# Nanobody design against a Halobacteriovorax PBP domain-containing protein

Target, the PBP domain-containing protein: MTFKVLLTFLILFTCHAIPAKDYLVVSNKNKDIQNIDKELVKDIYLGSKLFWKNGSRIQPVHLPIDDKGFDTFLSNVVEMDTNQFLAYWRRKLFSGRAHPPKQISRVQDILKFVEENPDSIAVLPKKPKIDDSSLIIIELD

Starting nanobody, numbered sequentially along its chain: QVQLQESGGGLVQAGGSLRLSCAASGSIFPGNMMGWYRQAPGKQREFVAISVGSVIDLAGSVKGRFTISRDNAKNTVYLQMNSLEPEDTAVYYCNVYHDGKQYWGQGTQVTVSA

This is the structural model for those sequences.
């Protein structure tokens, strides 16, 4: 009897877990990031929005597609699972008109890429530690 | 530059099996998309299977019959084709997406006789 009660309590506790958040990283030189919301981020990561207002091509970046934090971003913001996202980009590549987001395996390399490429935007599953003002971190709800 | 070398095609009777291989030369990473497309005479090239890291996808028409696997140390992708049907007859092309470009092999013929 005691084990069944403990199991029930654990199930209820997991249902009330705080939702994971996604963090965007952009350069402080990017002037087009005012009012970034989930719908704009979805459009960017699906290649439906290709250019910033200044005409530069958006360079979306994420961790490897099989990183566990990435699937949470996909479900919450893009509204796809990992296999759907792969299938979407496979089909879009065949058209030749859009490029999938760049995959970079290490958070530190992502941060460096965004510092060096003001037209880029990255998504991370955890708030990165940064100690300078060259980057802006935006929390997505 | 990426170069792709396909092998394993041939003639097989319906119900048989073949295993295709595609070795990629050059700087390929586990996160690059590698996979297989096919083209029958007079038809458009169609998707068969793809692998990116540990994530895979298969065309609905081949699920349960084909499997894709990848050896990242050798930059090689494999297509195991079981329970082959005459409708699987096509030229099978290896495809890699790397550094903003798509690369295609020259293709390997698979012919399934009734």
């Amino acid at each position: 009897m005691t084990f069944k009660v403990l199991l029930t309590f654990l199930i209820l506790f997991t249902c009330h877990a705080i939702p994971a958040k996604d963090y965007l990283v952009v350069s402080n030189k990017n002037k087009d990031i005012q009012n970034i919301d989930k719908e704009l981020v979805k459009d960017i990561y699906l290649g439906s929005k290709l250019f910033w207002k200044n005409g530069s091509r958006i360079q979306p970046v994420h961790l490897p597609i099989d990183d566990k934090g990435f699937d949470t971003f996909l479900s919450n913001v893009v509204e796809m699972d990992t296999n759907q996202f792969l299938a979407y980009w496979r089909r879009k590549l065949f058209s030749g008109r859009a490029h999938p987001p760049k995959q970079i395996s290490r958070v530190q390399d992502i941060l460096k890429f965004v510092e060096e490429n003001p037209d880029s935007i990255a998504v991370l599953p955890k708030k990165p530690k940064i100690d300078d003002s060259s980057l802006i971190i935006i929390e997505l709800d | 530059q990426v170069q792709l070398q396909e092998s394993g095609g041939g003639l097989v009777q319906a119900g048989g099996s073949l295993r295709l291989s595609c070795a990629a030369s050059g700087s390929i990473f586990p996160g690059n998309m590698m996979g297989w497309y096919r083209q029958a005479p007079g038809k458009q090239r169609e998707f068969v299977a793809i692998s990116v890291g540990s994530v895979i996808d298969l065309a609905g028409s081949v699920k349960g019959r084909f499997t894709i696997s990848r050896d990242n140390a050798k930059n090689t992708v494999y297509l195991q084709m079981n329970s082959l049907e005459p409708e699987d007859t096509a030229v099978y092309y290896c495809n890699v997406y790397h550094d903003g470009k798509q690369y295609w092999g020259q293709g390997t013929q698979v012919t399934v006789s009734a």

All structures and binding effects described here are computed predictions rather than experimental measurements.

## CDR2 and its surroundings

Problem: How should a mutant with G31D, G53S, S54W and Q102R rank against the current lead, the starting nanobody?

Solution: Far below it in predicted binding, with no reliable pose. In the lead, binder S54 hydrogen-bonds to target D66, G31 to target Q103, and Q102 to the backbone of target L93. Replacing the small polar serine with tryptophan may disrupt the D66 contact, but the four effects cannot be separated.

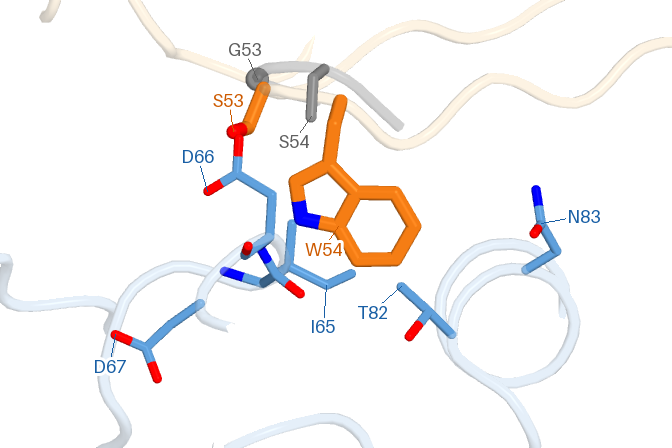
S54W and G53S overlaid on the lead's pose near target I65 and D66, with old side chains gray, new ones orange and target residues blue. These views use one predicted model apiece and draw its polar contacts as dashes; the text counts only contacts that most of the models share.

Problem: Does V55W give better predicted affinity than the current lead has?

Solution: No, much poorer. Binder V55, in CDR2, nestles among target I65, D66, T82 and L86. With tryptophan there, no dependable pose emerges, suggesting that the ring is too large for this space.

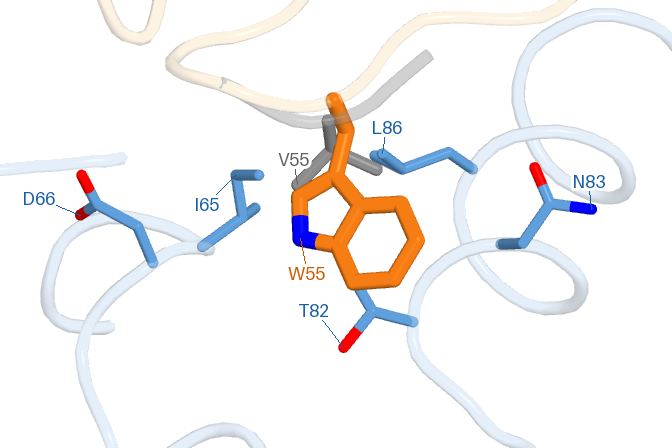
V55W with target I65, D66, T82 and L86.

## CDR1, CDR3 and the surface around target L93

Problem: Assume M33F is introduced. Is binding predicted to drop?

Solution: No, it is predicted to rise, and this mutant becomes the current lead. Binder M33, in CDR1, rests against target L86 and P100. Phenylalanine keeps both contacts and also reaches target W89 and L93. Its broad, nonpolar ring probably covers this hydrophobic patch more fully than the slender methionine does.

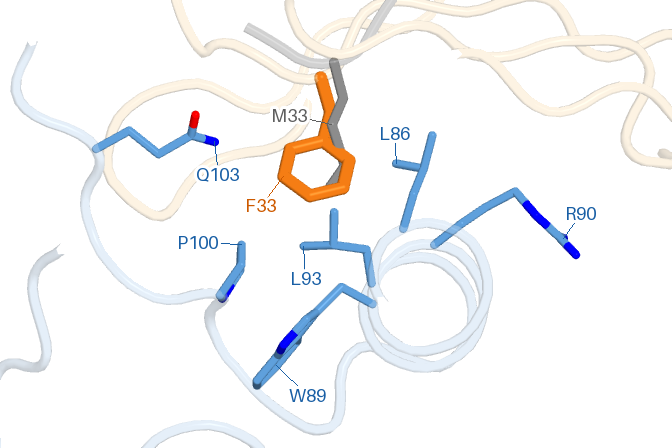
M33F with target L86, W89, L93 and P100.

Problem: Do F33S, V52I, Y97R and Q102L together bring about stronger binding than the current lead's?

Solution: No, predicted binding weakens sharply, and the complex cannot be modelled with confidence. Binder F33 and CDR3's Y97 both lie against target L93 and P100. Exchanging these rings for a small polar group and a charged one plausibly leaves the patch poorly covered, though the other mutations may contribute.

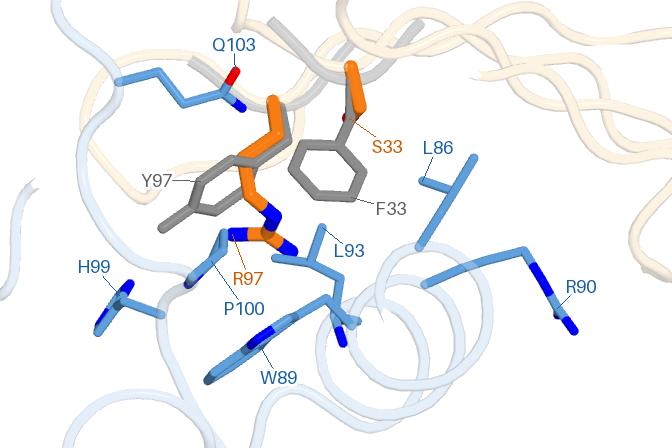
Y97R and F33S overlaid on the lead's pose near target L93, H99 and P100.

Problem: Where should a mutant with F33H, S54N, V55R and Y97N rank against the current lead?

Solution: Far lower in predicted binding, and its placement is uncertain. Binder positions 33, 55 and 97 all become more polar while facing hydrophobic target residues, and the serine that bonds to target D66 is replaced. Any of these changes could be costly.

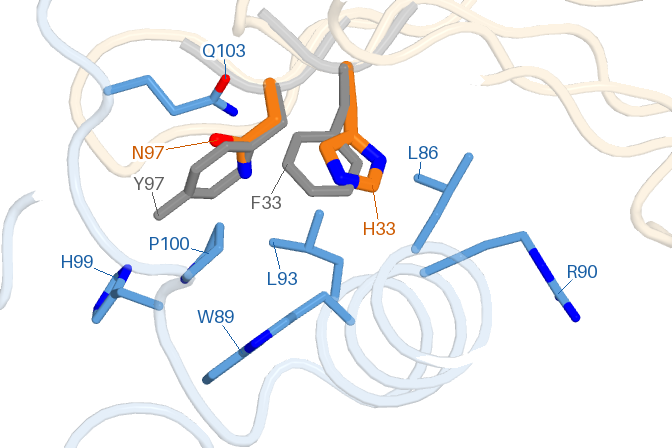
F33H and Y97N overlaid on the lead's pose near target L86, L93 and P100.

Problem: Does G100R improve predicted affinity over the current lead?

Solution: No, it is about equal, so the lead stays. Binder G100, in CDR3, only grazes target H99, whereas arginine lies against it. The extra contact brings no evident gain, perhaps because it is at the exposed edge of the interface.

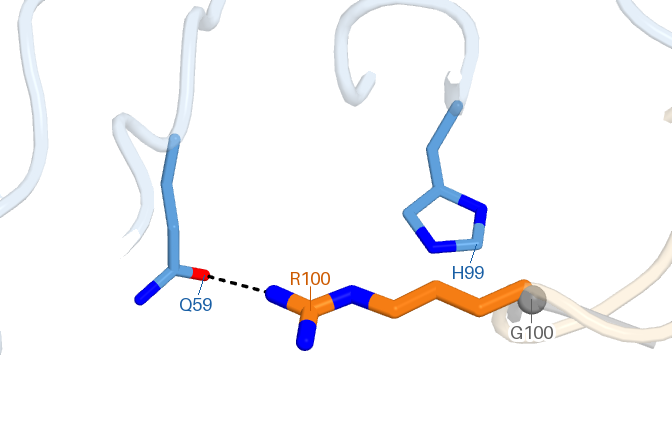
G100R with target Q59 and H99.

## The target helix from T82 to L93

Problem: Assume I56P is introduced. Is binding predicted to drop?

Solution: Yes, steeply. Binder I56, in CDR2, makes a backbone hydrogen bond to target N83. Proline loses it and only brushes target N83 and L86, while binder S54 stops packing against target D66. Proline has no backbone NH and restricts the chain's shape, either of which could explain the loss.

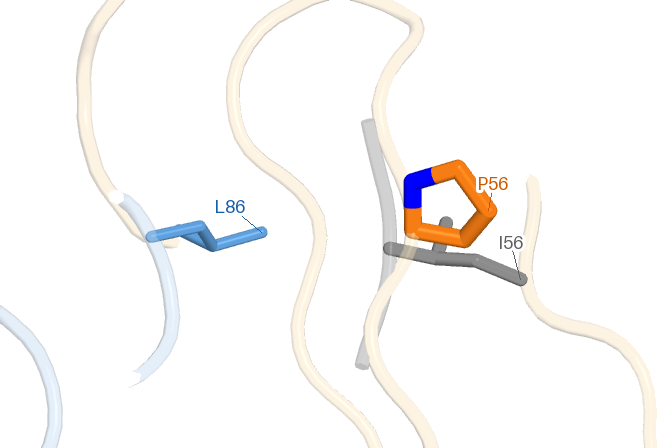
I56P with target L86.

Problem: Do G31N, I50L, S54N and Y97P together strengthen binding relative to the current lead?

Solution: No, modelled binding weakens greatly. Binder L50 scarcely reaches the target's L86, where isoleucine packed against L86 and R90. Binder N54 lacks serine's hydrogen bonds to target D66, V55 leaves target T82 and L86, and I56 loses its bond to target N83.

Binder P97 still meets target L93 and P100, and new contacts appear, including a hydrogen bond from N31 to target S105. These apparently cannot make up for the loosened CDR2.

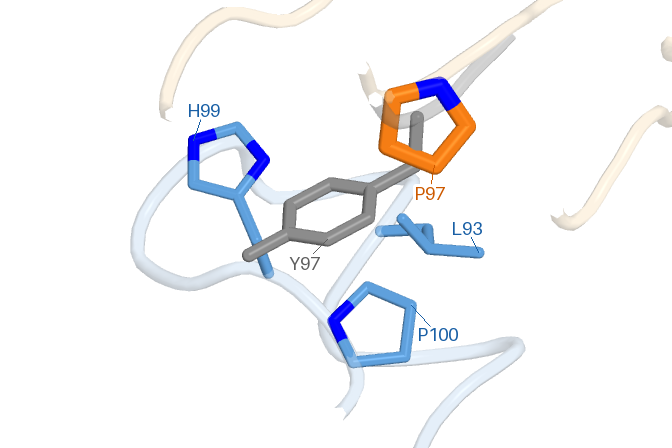
Y97P with target L93, H99 and P100, the earlier binder overlaid on the new pose.

Problem: How should F33H alone rank against the current lead?

Solution: Far below it in predicted binding, without a trustworthy pose. Histidine keeps a ring at binder position 33, but a smaller, more polar one. Target L86, W89, L93 and P100 seem to need a hydrophobic partner, so aromaticity alone is insufficient.

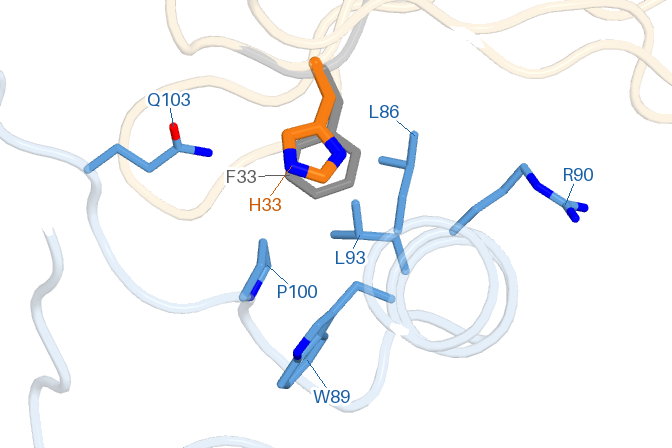
F33H with target L86, W89, L93 and P100.

Problem: Do G31L, I50T, I56V and Y97W give better predicted affinity than the current lead has?

Solution: No, far poorer, and no convincing pose is found. Threonine offers less nonpolar surface where binder I50 meets target L86 and R90, and tryptophan may crowd the place of Y97 beside target L93 and P100. Neither explanation is tested separately.

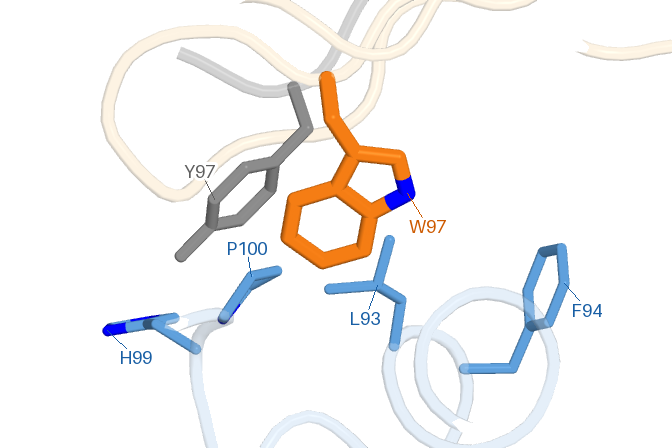
Y97W with target L93, F94, H99 and P100.

Problem: Assume P30L, F33Y, V52N and V55Y are introduced. Is binding predicted to drop?

Solution: Yes, severely, leaving the pose unresolved. Binder P30 has no stable target contact, but the other three positions all touch target L86. Adding polar groups at 33 and 52 and bulk at 55 may spoil that hydrophobic cluster.

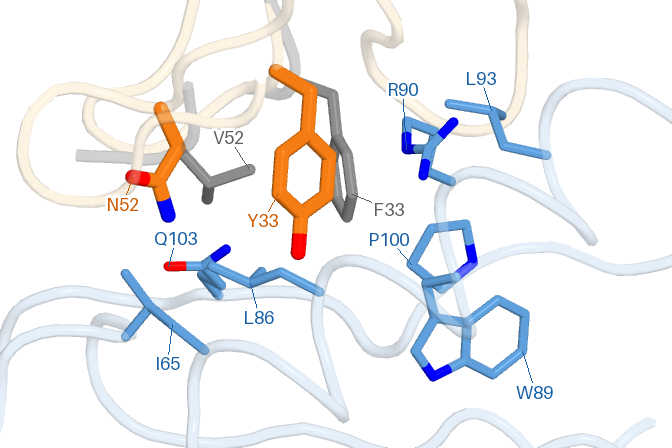
F33Y and V52N with target I65, L86, W89 and P100.

Problem: Does F33T bring about stronger binding than the current lead's?

Solution: No, computed binding is much weaker, with no reliable pose. Threonine is short and partly polar, and probably cannot span target L86, W89, L93 and P100 as phenylalanine does. Together with F33H, this suggests that binder position 33 needs a large nonpolar side chain.

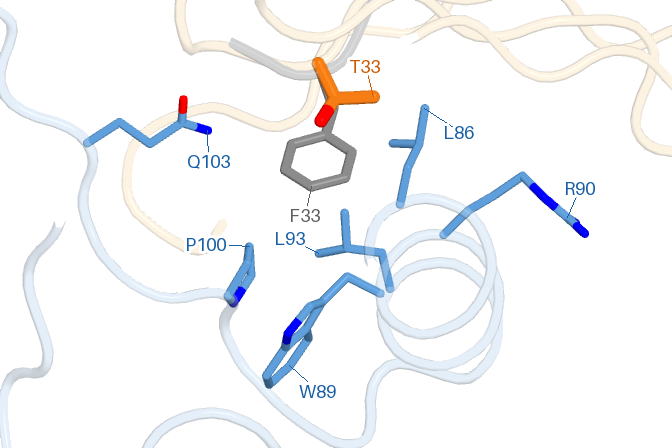
F33T overlaid on the lead's pose near target L86, W89, L93 and P100.

Problem: Where should V55Y alone rank against the current lead?

Solution: Far beneath it in predicted binding. Tyrosine touches the same target residues as valine: I65, D66, T82 and L86. However, binder I50 loses its packing against target L86, S54 its packing against target D66, and I56 its bond to target N83. The ring seems to push neighbouring residues away, consistent with the size limit suggested by V55W.

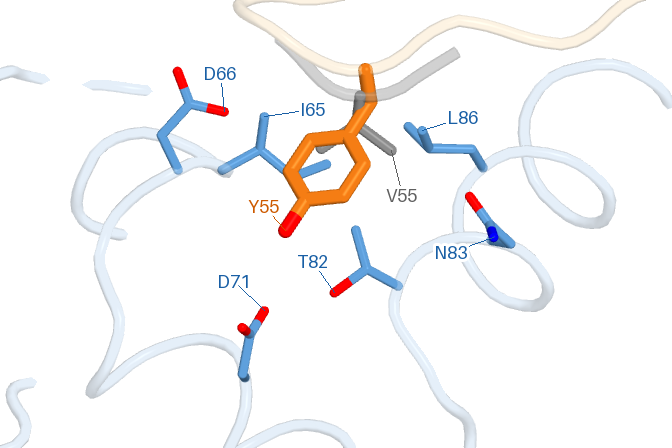
V55Y with target I65, D66, T82 and L86.

## The target loop from H99 to Q103

Problem: Does G100L improve predicted affinity over the current lead?

Solution: No, it is roughly unchanged, and the lead is kept. Like arginine, leucine turns binder G100's glancing touch into packing against target H99. Since neither a charged nor a hydrophobic side chain helps, this contact probably matters little.

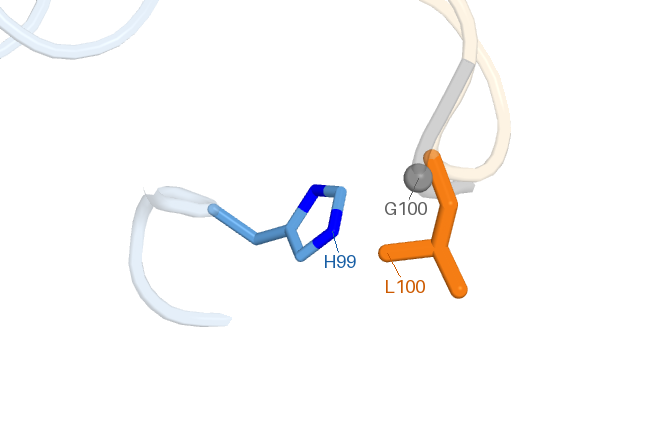
G100L with target H99.

Problem: Assume G31L, F33G, G53R and D99E are introduced. Is binding predicted to drop?

Solution: Yes, heavily, and the binder cannot be placed confidently. Glycine removes the ring that covers target L86, W89, L93 and P100, a likely cause given the single mutations at binder position 33. The added bulk at 31 and 53, near target Q103 and D66 respectively, may also interfere.

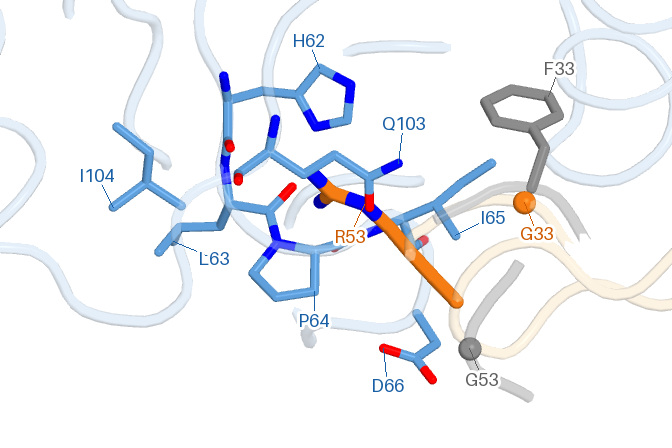
F33G and G53R overlaid on the lead's pose near target I65, D66 and Q103.

Problem: Do P30K, V52W, Y97L and G100S together strengthen binding relative to the current lead?

Solution: No, predicted binding falls a long way. Binder W52 keeps valine's contacts with target I65 and L86, reaches F85 and hydrogen-bonds to Q103. Binder S100 gains a backbone bond to target H99, and D99 a salt bridge to target K102.

Meanwhile, binder L97 lacks tyrosine's bond to target H99, V55 leaves target D66, and I56 loses its bond to target N83. The tryptophan may displace CDR2, although its effect is not isolated.

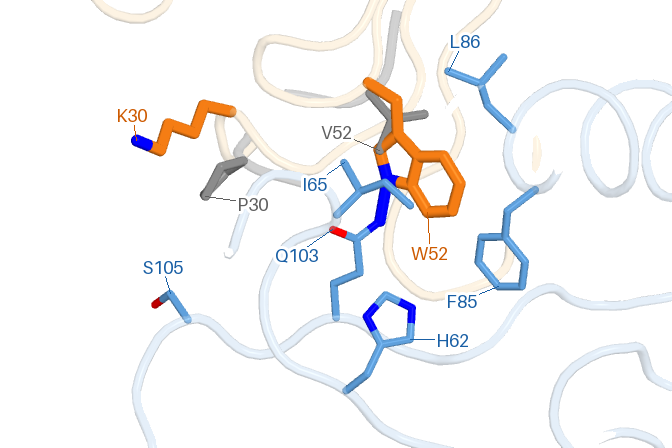
V52W and P30K with target I65, F85, L86 and Q103.

Problem: How should a mutant with V52Q, G53S, I56T and H98Q rank against the current lead?

Solution: Above it in predicted binding, making this the current lead. Binder Q52 keeps valine's contact with target I65, gives up L86 and hydrogen-bonds to Q103. Binder S53 also bonds to target Q103, whose amide suits such polar partners. Binder T56 preserves the backbone bond to target N83, and Q98, like the histidine before it, has no lasting contact.

Elsewhere, binder D57 settles against target L86 and A87, and Q102 against target F94. Binder G31 loses its bond to target Q103, Y97 its bond to target H99, and F33 its contact with target W89. CDR2 may be better seated, but no single mutation can be credited.

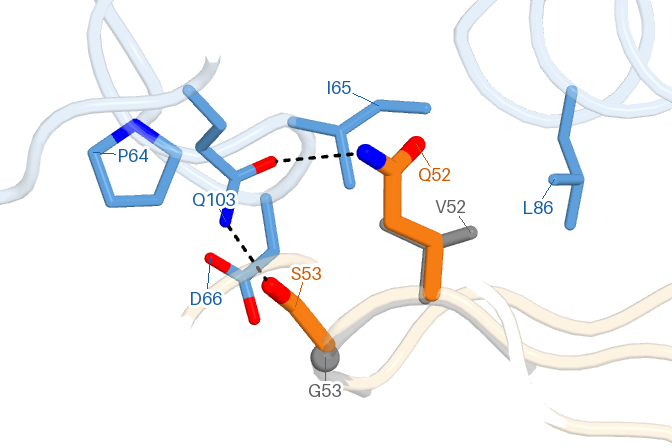
V52Q and G53S with target I65, D66, L86 and Q103.

Problem: Do F29S, P30S, N32D and S53G give better predicted affinity than the current lead has?

Solution: No, about the same, so they are not carried forward. In CDR1, binder positions 29 and 32 make no steady contact before or after, and 30 only skims target Q103. Glycine at 53 gives up the hydrogen bond to target Q103, suggesting that this bond is dispensable unless the other mutations offset its loss.

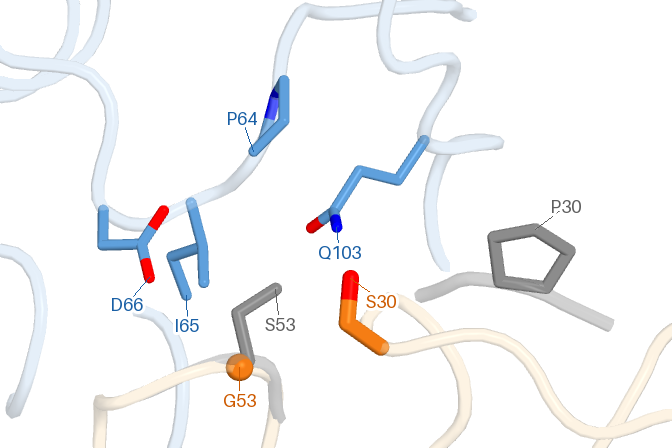
S53G and P30S with target I65, D66 and Q103.

## The whole interface

The best design carries M33F, V52Q, G53S, I56T and H98Q. It is confidently modelled and predicted to bind far better than the starting nanobody.

Final sequence: QVQLQESGGGLVQAGGSLRLSCAASGSIFPGNFMGWYRQAPGKQREFVAISQSSVTDLAGSVKGRFTISRDNAKNTVYLQMNSLEPEDTAVYYCNVYQDGKQYWGQGTQVTVSA

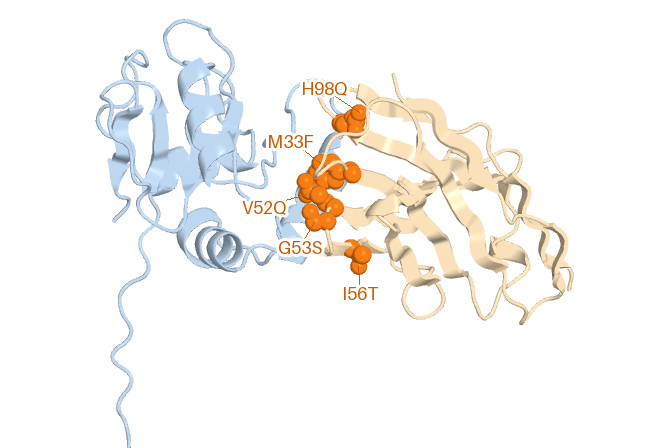
The final complex, with the target pale blue, the binder pale orange and side chains that differ from the start as orange spheres.

The predictions favor a large hydrophobic side chain at binder position 33, against target L86, L93 and P100, with phenylalanine the best of those tried. Binder Y97 shares this patch and I50 covers target L86 and R90, though neither is mutated alone. Framework residues complete the surface, with Y37 and W104 on target F94 and F47 on target R90.

In CDR2, the favored arrangement has a compact valine at 55, S54 bonded to target D66, and a backbone at 56 able to bond to target N83. The best design also pairs Q52 with target Q103 and forms a salt bridge from D57 to target R90.

Larger side chains at binder position 100 bring no predicted benefit. The models argue against small or polar residues at 33, bulky rings at 55, proline at 56, and new contacts gained at the expense of CDR2's fit.